The target was the bacterial nucleoid occlusion factor SlmA.

Target sequence: MRAKYLPAEQRRAEAVEAVVELAAHANPETITTTEVAAHMRMTQGALFKHFPNKEALWLGTMEWVADRLLARIDRLAGAQAEPMAALEAMFLGHIDFIAEHPGVPRMIFGQLQRNSDTAAKRMARVLLENYATRLHRILSAGVAEGALSRELDIEAAATLYLGMIQGLVVQLLLHGDVTRMRADALRVFVIYRTGVLGGANPPTGNADDCNEVTP

Starting minibinder: SPREASLRASIQRSREKIKKLNKEIREYRQKVKEAGGDEAAKIEYREFIAVLRLNRRNFFNGIIDTKRDDLGLDAGEEKQELAEDEAEDALYE

Backbone model:
């Protein structure tokens, strides 16, 4: 009875959040609309008003992920004046988002495994494109202002950034250790920072024998 | 300044993306018309259009934010263009 009075947008958001929560503990492909409706304590018919089929639910879920993640990284990056600080804040904030919503990476990988080019898979691709656009903008501006290496391959740097997150996610899915993921994120970002700042190798034949190693 | 030039180039690339997205939206609208009585195909094409519209809005918002927050520029043109595109979308709903 009370669900009848919820705004349509709020009920839609609640269904999506139920899917994300269920996906933390189950193969996303096995989640049914009956389970989602039961989790929300609403009828399946009420759920179908917002999601006429399972594909629409998957699309709504991917839209939720994109909206929440991009808003988070925009807020975190926007609080930083320096390009490297913005990149680091976005990176760690993304890792925090995954730690808060461990069902999200399971759902994304499920969509990527699909053979057909569904709307949900297209939405996952849109998320990647929009994330990469932000990275390219920050990296390009950082190079232009001298804060990052002027010889930086910006496209490769953006690809590597996302690749590091993707690699950490795969390890999380294999080992189930969020604390390890957070610790490893800090360690891999140190390496990334060195690379984009341009820790060029010293000339060969330097006789000073100074063994300074920058992480 | 070099930073400002870089940010303006990023805005220009986003405008090119918006043009491409609007072309794709028009193409899928045509596919909806051509689907006739195939209601399953129409639903799928409308879902694709929804993804394209959201992506277009994201690129407009990126330009608006960059102009306002990083360049100190007015973004009224982009706000108006987005509103016009979304008003056109409503004609097909």
């Amino acid at each position: 009875m009370r669900a009848k009075y919820l705004p349509a947008e709020q009920r839609r958001a609640e269904a999506v959040e139920a899917v994300v929560e269920l996906a933390a503990h189950a193969n996303p492909e096995t989640i049914t609309t009956t389970e989602v409706a039961a989790h929300m304590r609403m009828t399946q018919g009420a759920l179908f008003k917002h999601f006429p089929n399972k594909e629409a639910l998957w699309l709504g879920t991917m839209e939720w992920v994109a909206d929440r993640l991009l808003a988070r990284i925009d807020r975190l990056a926007g609080a930083q004046a320096e390009p490297m600080a913005a990149l680091e804040a976005m990176f760690l904030g993304h890792i925090d988002f995954i730690a808060e919503h461990p069902g999200v990476p399971r759902m994304i990988f499920g969509q990527l495994q699909r053979n057909s080019d569904t709307a949900a898979k297209r939405m996952a691709r849109v998320l990647l494109e929009n994330y990469a656009t932000r990275l390219h903008r920050i990296l390009s501006a950082g190079v232009a202002e001298g804060a990052l290496s002027r010889e930086l391959d910006i496209e490769a740097a953006a690809t590597l950034y996302l690749g590091m997150i993707q690699g950490l996610v795969v390890q999380l899915l294999l080992h189930g250790d969020v604390t390890r993921m957070r610790a490893d994120a800090l360690r891999v970002f140190v390496i990334y920072r060195t690379g984009v700042l341009g820790g060029a190798n010293p000339p060969t034949g330097n006789a000073d024998d100074c063994n300074e190693v920058t992480p | 300044s070099p930073r400002e030039a870089s940010l303006r180039a990023s805005i220009q690339r986003s405008r090119e993306k918006i043009k491409k997205l609007n072309k794709e939206i028009r193409e899928y609208r045509q596919k909806v018309k051509e689907a006739g009585g195939d209601e399953a195909a129409k639903i799928e094409y409308r879902e694709f259009i929804a993804v394209l519209r959201l992506n277009r809005r994201n690129f407009f918002n990126g330009i608006i934010d960059t102009k306002r927050d990083d360049l100190g520029l007015d973004a009224g043109e982009e706000k108006q263009e987005l509103a016009e595109d979304e008003a056109e979308d409503a004609l097909y709903e």

All structures and binding effects described here were computed predictions, and none was measured.

The first mutant, F59T, replaced a phenylalanine in the binder's second helix that lay against the target's Glu129. Computed binding went up sharply, and this became the best design so far. Thr59 only grazed SlmA's Asn130, but the binder's Ser10 and Ser14 gained hydrogen bonds to the target's Arg137, while its Asn55 and Asn58 lost some contact. Removing the bulky ring may have let the helices settle more favorably.

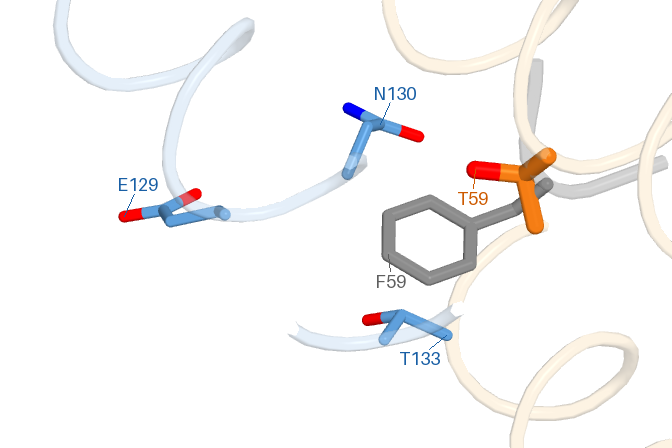
F59T is shown with the old side chain in gray, the new one in orange, and the target's Glu129, Asn130 and Thr133 in blue. Here and below, any dashes link polar atoms that lie close in one sampled model; some don't hold up in repeat predictions, and the text doesn't count them.

S6L+G62A changed both helices. In the first, Ser6 had hydrogen-bonded to the backbone of SlmA's Ala141; in the second, the backbone of Gly62 had bonded to SlmA's Arg137. The pair was predicted to impair binding severely and was dropped. Neither new residue made a lasting contact, and the binder's Arg3 lost its salt bridge to the target's Glu145. The missing polar links may explain the decline, though neither mutation could be blamed alone.

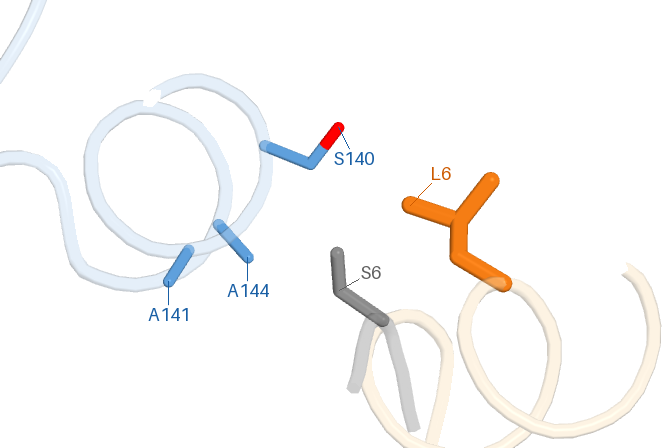
S6L is shown beside the target's Ser140, Ala141 and Ala144.

In S10Q+L54N, the first-helix serine had been hydrogen-bonded to the target's Arg137, and the second-helix leucine had rested against its Glu63 and Met123. Computed binding fell steeply, and the mutant was set aside. The binder could no longer be placed reliably, so there were no new contacts to read. Putting a polar amide where leucine met methionine was a plausible cost, but this pair could not separate the two mutations.

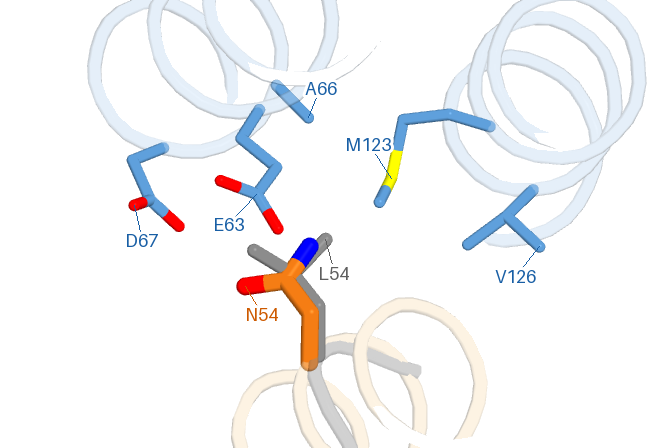
L54N is overlaid on the earlier design's pose, near the target's Glu63, Met123 and Val126.

E47S shortened a second-helix glutamate that leaned on SlmA's Leu59. Predicted binding stayed about level, so Glu47 remained. Serine made only glancing contact with the target's Leu59 and Ala119, and the binder's Ser10, Ser14 and Gly62 lost their hydrogen bonds to SlmA's Arg137. The contacts did not explain why those losses cost so little.

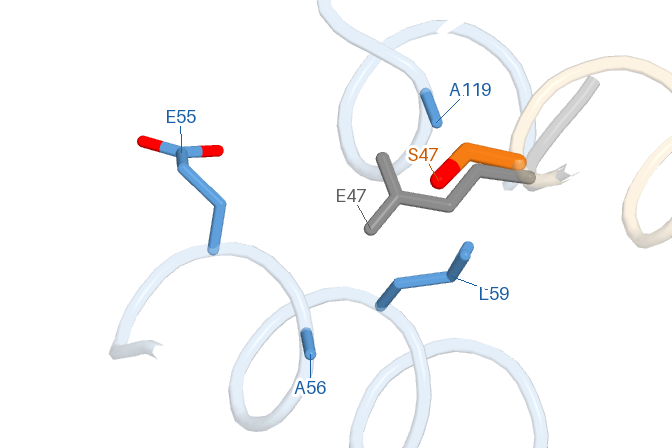
E47S appears with the target's Glu55, Leu59 and Ala119.

L7I+F48E altered a first-helix leucine that touched the target's Arg137 and Ala141, and a second-helix phenylalanine that lay against its Ala119 and Arg122. This mutant was predicted to improve binding, and both mutations were carried forward. Ile7 kept the contact with Ala141, while Glu48 formed a salt bridge with Arg122. The binder's Leu54 also reached SlmA's Val126, and its Arg57 paired with SlmA's Glu63. Matching an acid to the target's arginine was a plausible benefit, although the gain belonged to the two mutations together.

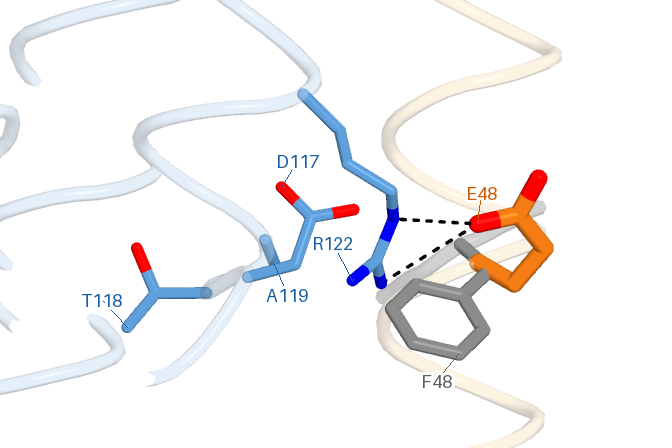
F48E is shown near the target's Asp117, Thr118, Ala119 and Arg122.

N61F put an aromatic ring on the second helix, where asparagine had only brushed the target's Arg2, Asp74 and Arg134. Computed binding went down, and Asn61 stayed. The ring scarcely reached Arg134, while the binder's Asn58 and Thr59 lost hydrogen bonds to SlmA's Asp67 and Asn130, respectively. A large nonpolar group probably suited these charged surroundings poorly and unsettled its neighbors.

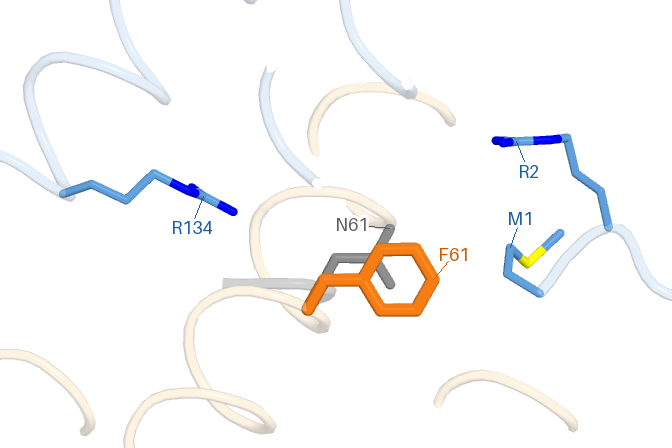
N61F is drawn with the target's Met1, Arg2 and Arg134.

One helical turn along, D65S replaced an aspartate that sat against the target's Asp74, negative charge beside negative charge. Computed binding rose, and the mutation joined the best design so far. Ser65 still touched Asp74, so relief of repulsion was the likely reason. The gain came even though the binder's Arg57 lost its salt bridge to SlmA's Glu63.

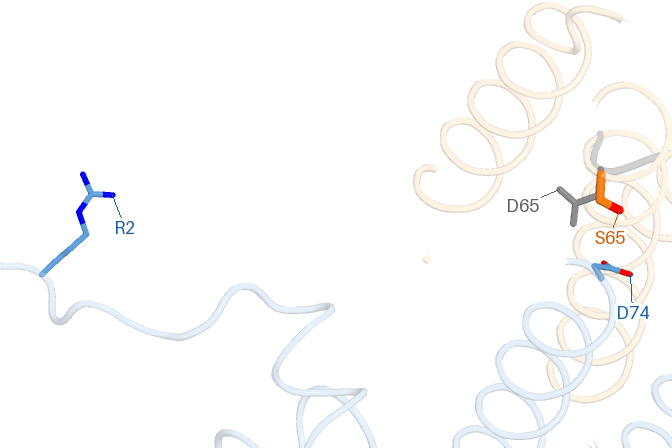
D65S appears alongside the target's Arg2 and Asp74.

D69N removed another negative charge from the second helix, at a residue resting on SlmA's Gly78. The prediction for binding hardly moved, and the mutation was not kept. Asparagine made the same contact. With no close like charge evident here, neutralizing the side chain presumably had little repulsion to relieve.

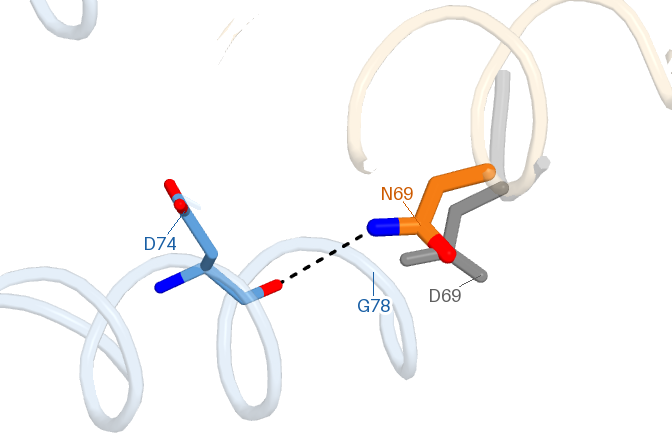
D69N is shown with the target's Asp74 and Gly78.

K17R exchanged one positive side chain for another in the first helix, where lysine lightly touched the target's Asn130. It was predicted to impair binding greatly and was discarded. Arg17 found no stable partner, and the binder shifted, separating its Val51 from SlmA's Ala119 and breaking the hydrogen bond from its Asn58 to SlmA's Asp67. Charge alone was apparently insufficient, though lysine's faint contact did not explain so large an effect.

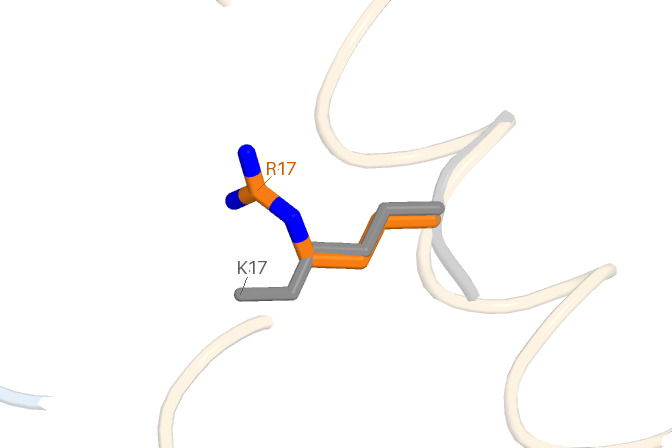
K17R is shown with the old binder overlaid on the new pose and no target residue near enough to draw.

V51A trimmed a second-helix valine nestled among the target's Ala119, Arg122 and Met123. Computed binding dropped sharply, so valine was retained. No dependable bound arrangement emerged for the mutant. The branched side chain probably filled a space that alanine's methyl group could not, helping to seat this end of the helix.

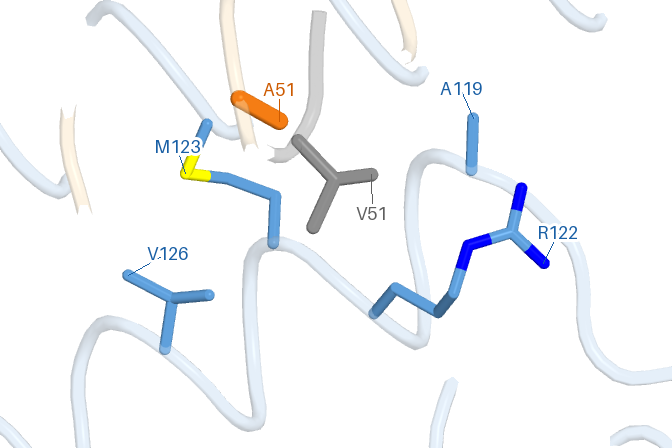
V51A is drawn among the target's Ala119, Arg122, Met123 and Val126.

G62Q added a long polar side chain where glycine now only skimmed SlmA's Asp74, Arg134 and Arg137. Predicted binding was essentially unchanged, and Gly62 stayed. Glutamine lay against Arg134 and hydrogen-bonded to Arg137, and the binder's Arg57 and Asp70 gained salt bridges. Its Asn58 and Thr59, however, lost contacts with the target's Asn130, which may have offset those gains. The position evidently had room for more than glycine.

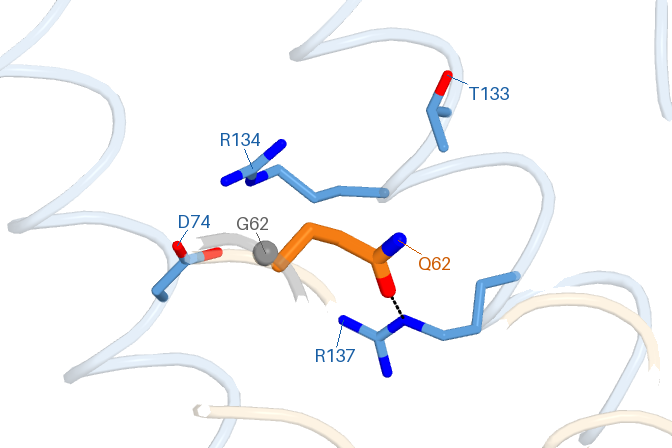
G62Q appears with the target's Asp74, Arg134 and Arg137.

K17M replaced the lysine near the target's Asn130 with an uncharged chain of similar length. A large fall in computed binding followed, and the mutant was dropped. Met17 held no consistent contact, and the binder moved again, with its Glu47, Val51 and Leu54 losing touch with SlmA's Leu59, Ala119 and Val126, respectively. Both replacements suggested that lysine helped maintain the pose, by a means the contacts did not reveal.

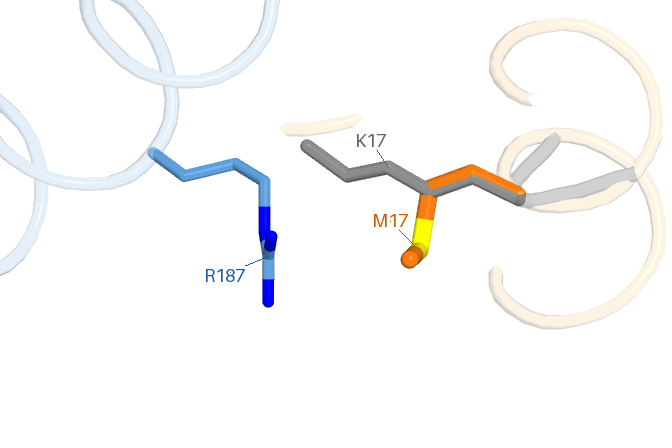
K17M is shown with the target's Arg187, the old binder overlaid on the new pose.

S10Q, now on its own, replaced the serine that touched and hydrogen-bonded to SlmA's Arg137. Computed binding held steady, and Ser10 was kept. Glutamine stayed against Arg137 without the hydrogen bond, while the binder's Asp70 gained a salt bridge to that arginine, perhaps compensating. This pointed to L54N as the likelier cause of the earlier pair's decline, although the surrounding design had changed in between.

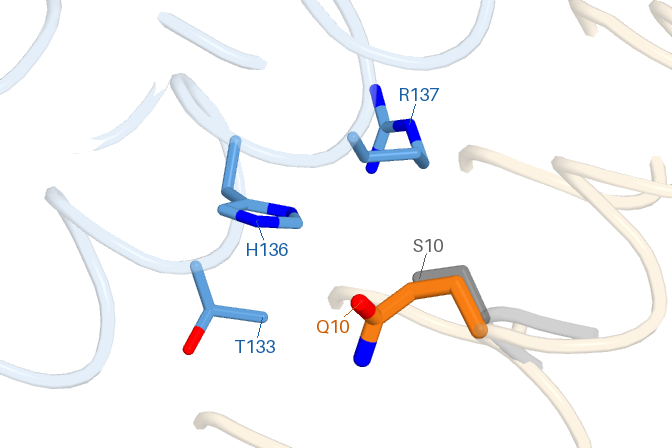
S10Q is drawn beside the target's Thr133, His136 and Arg137.

Near the start of the first helix, R3K replaced an arginine that formed a salt bridge with the target's Glu145. It made no appreciable difference to predicted binding and was not adopted. Lysine preserved both the packing and the bridge, suggesting that either long, positive side chain could serve here.

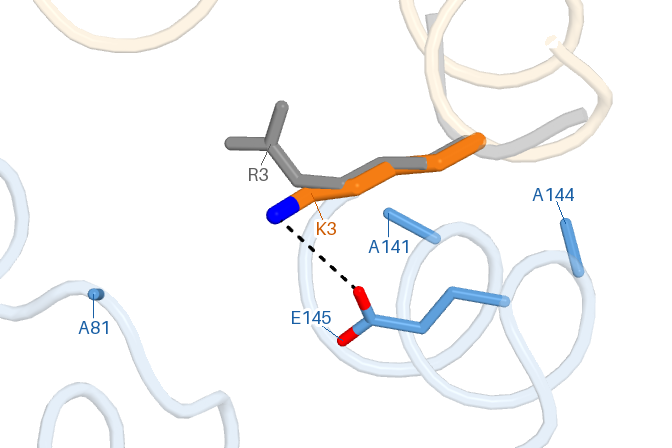
R3K appears near the target's Ala141, Ala144 and Glu145.

N58V changed a second-helix asparagine that hydrogen-bonded to SlmA's Asp67, touched its Leu70 and Asn130, and bonded through the backbone to its Arg134. Computed binding remained about the same, leaving Asn58 in place. Valine gave up the bond to Asp67 but kept the rest, and the binder's Lys17 gained a hydrogen bond to SlmA's Asn130. The side-chain amide therefore seemed dispensable.

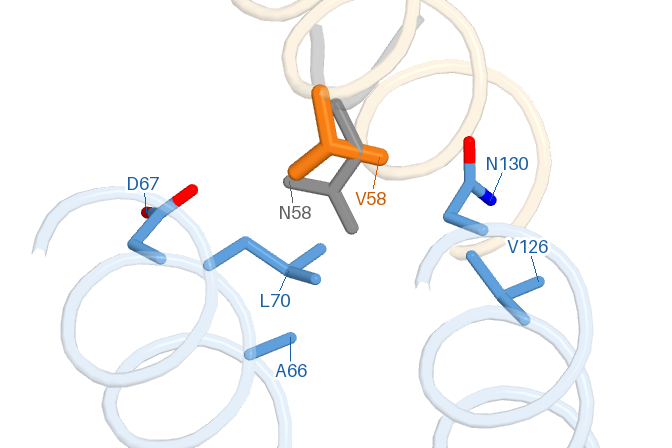
N58V is shown with the target's Asp67, Leu70 and Asn130.

N58L put a larger nonpolar residue in place of that same asparagine, next to the target's Asp67, Leu70 and Asn130. Predicted binding was again little changed, and the best design so far stood. Leucine also lost the bond to Asp67, but it kept the other contacts and reached SlmA's Ala66. The extra packing apparently brought no net benefit.

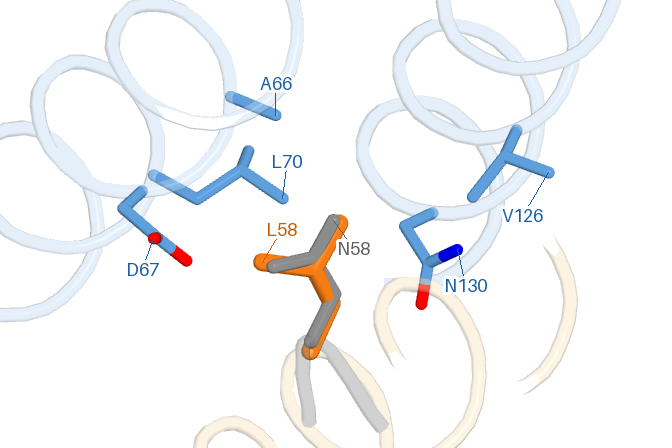
N58L is drawn among the target's Ala66, Asp67, Leu70 and Asn130.

S6I+N58S combined a smaller replacement for that asparagine with a larger one for Ser6, which by now only grazed SlmA's Ser140, Ala141 and Ala144. Together they left computed binding about where it was, and neither was kept. Ile6 settled against Ser140 and Ala141. Ser58 lost the target's Asp67 and Leu70 but retained its Asn130 and Arg134, while the binder's Arg57 and Asp70 gained salt bridges. The mutations could each have been neutral, or their effects could have cancelled.

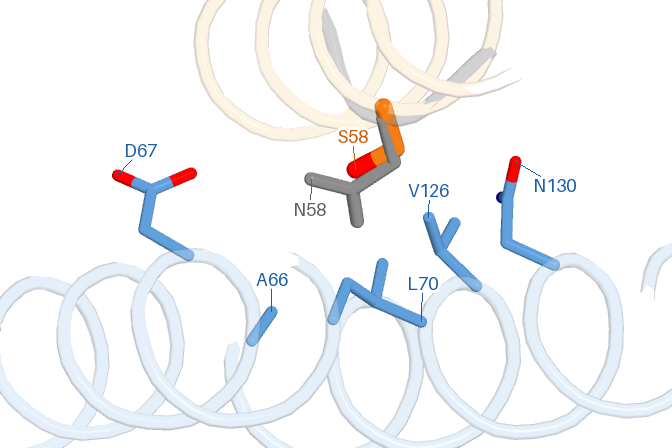
N58S appears beside the target's Asp67, Leu70 and Asn130.

P2V replaced the proline at the tip of the first helix, which rested on the target's Ala144. Binding was predicted to be much the same, so Pro2 stayed. Valine touched the same alanine, suggesting that either compact nonpolar residue could cover this spot.

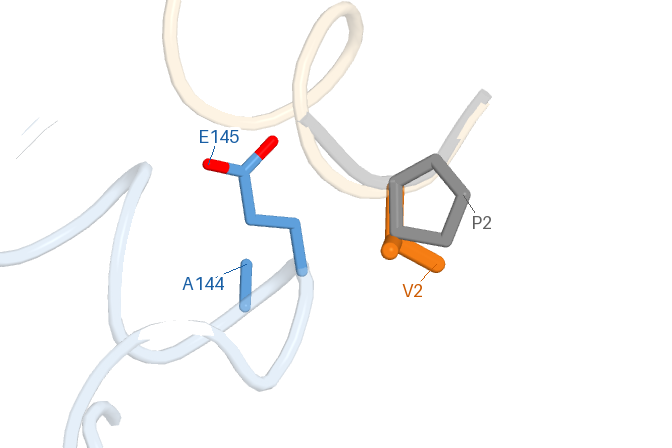
P2V is shown next to the target's Ala144 and Glu145.

The best design overall carried L7I+F48E+F59T+D65S. Its computed binding was far better than that of the starting design, and its interface was predicted with confidence.

Final sequence: SPREASIRASIQRSREKIKKLNKEIREYRQKVKEAGGDEAAKIEYREEIAVLRLNRRNTFNGIISTKRDDLGLDAGEEKQELAEDEAEDALYE

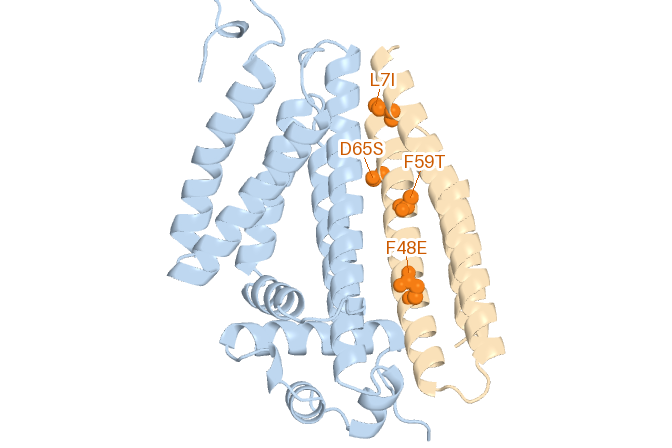
The final complex is shown with the target in pale blue, the binder in pale orange, and the side chains that differ from the start as orange spheres.

Taken together, the predictions favored a nonpolar anchor on the binder's second helix, with Val51 against SlmA's Ala119, Arg122 and Met123, and Leu54 against its Glu63, Ala66, Met123 and Val126. Around that anchor, they favored threonine over phenylalanine at position 59 and a small neutral residue at position 65, opposite the target's Asp74. The preferred design also matched charges, pairing its Arg3, Glu48 and Arg57 with SlmA's Glu145, Arg122 and Asp67, although Glu48 was only assessed together with Ile7, which rested on SlmA's Ala141. Small polar side chains supplied hydrogen bonds, from the binder's Asn55 and Thr59 to the target's Asn130, and from its Ser10 and Thr66 to the target's Arg137.

Binder positions 2, 3, 10, 47, 58, 62 and 69 accepted the single replacements tried, with no clear change in predicted binding. The predictions argued against shrinking Val51, exchanging Lys17 for arginine or methionine, placing phenylalanine at position 59 or 61, combining Leu6 with Ala62, setting an acid against SlmA's Asp74 and, less certainly, making Leu54 polar.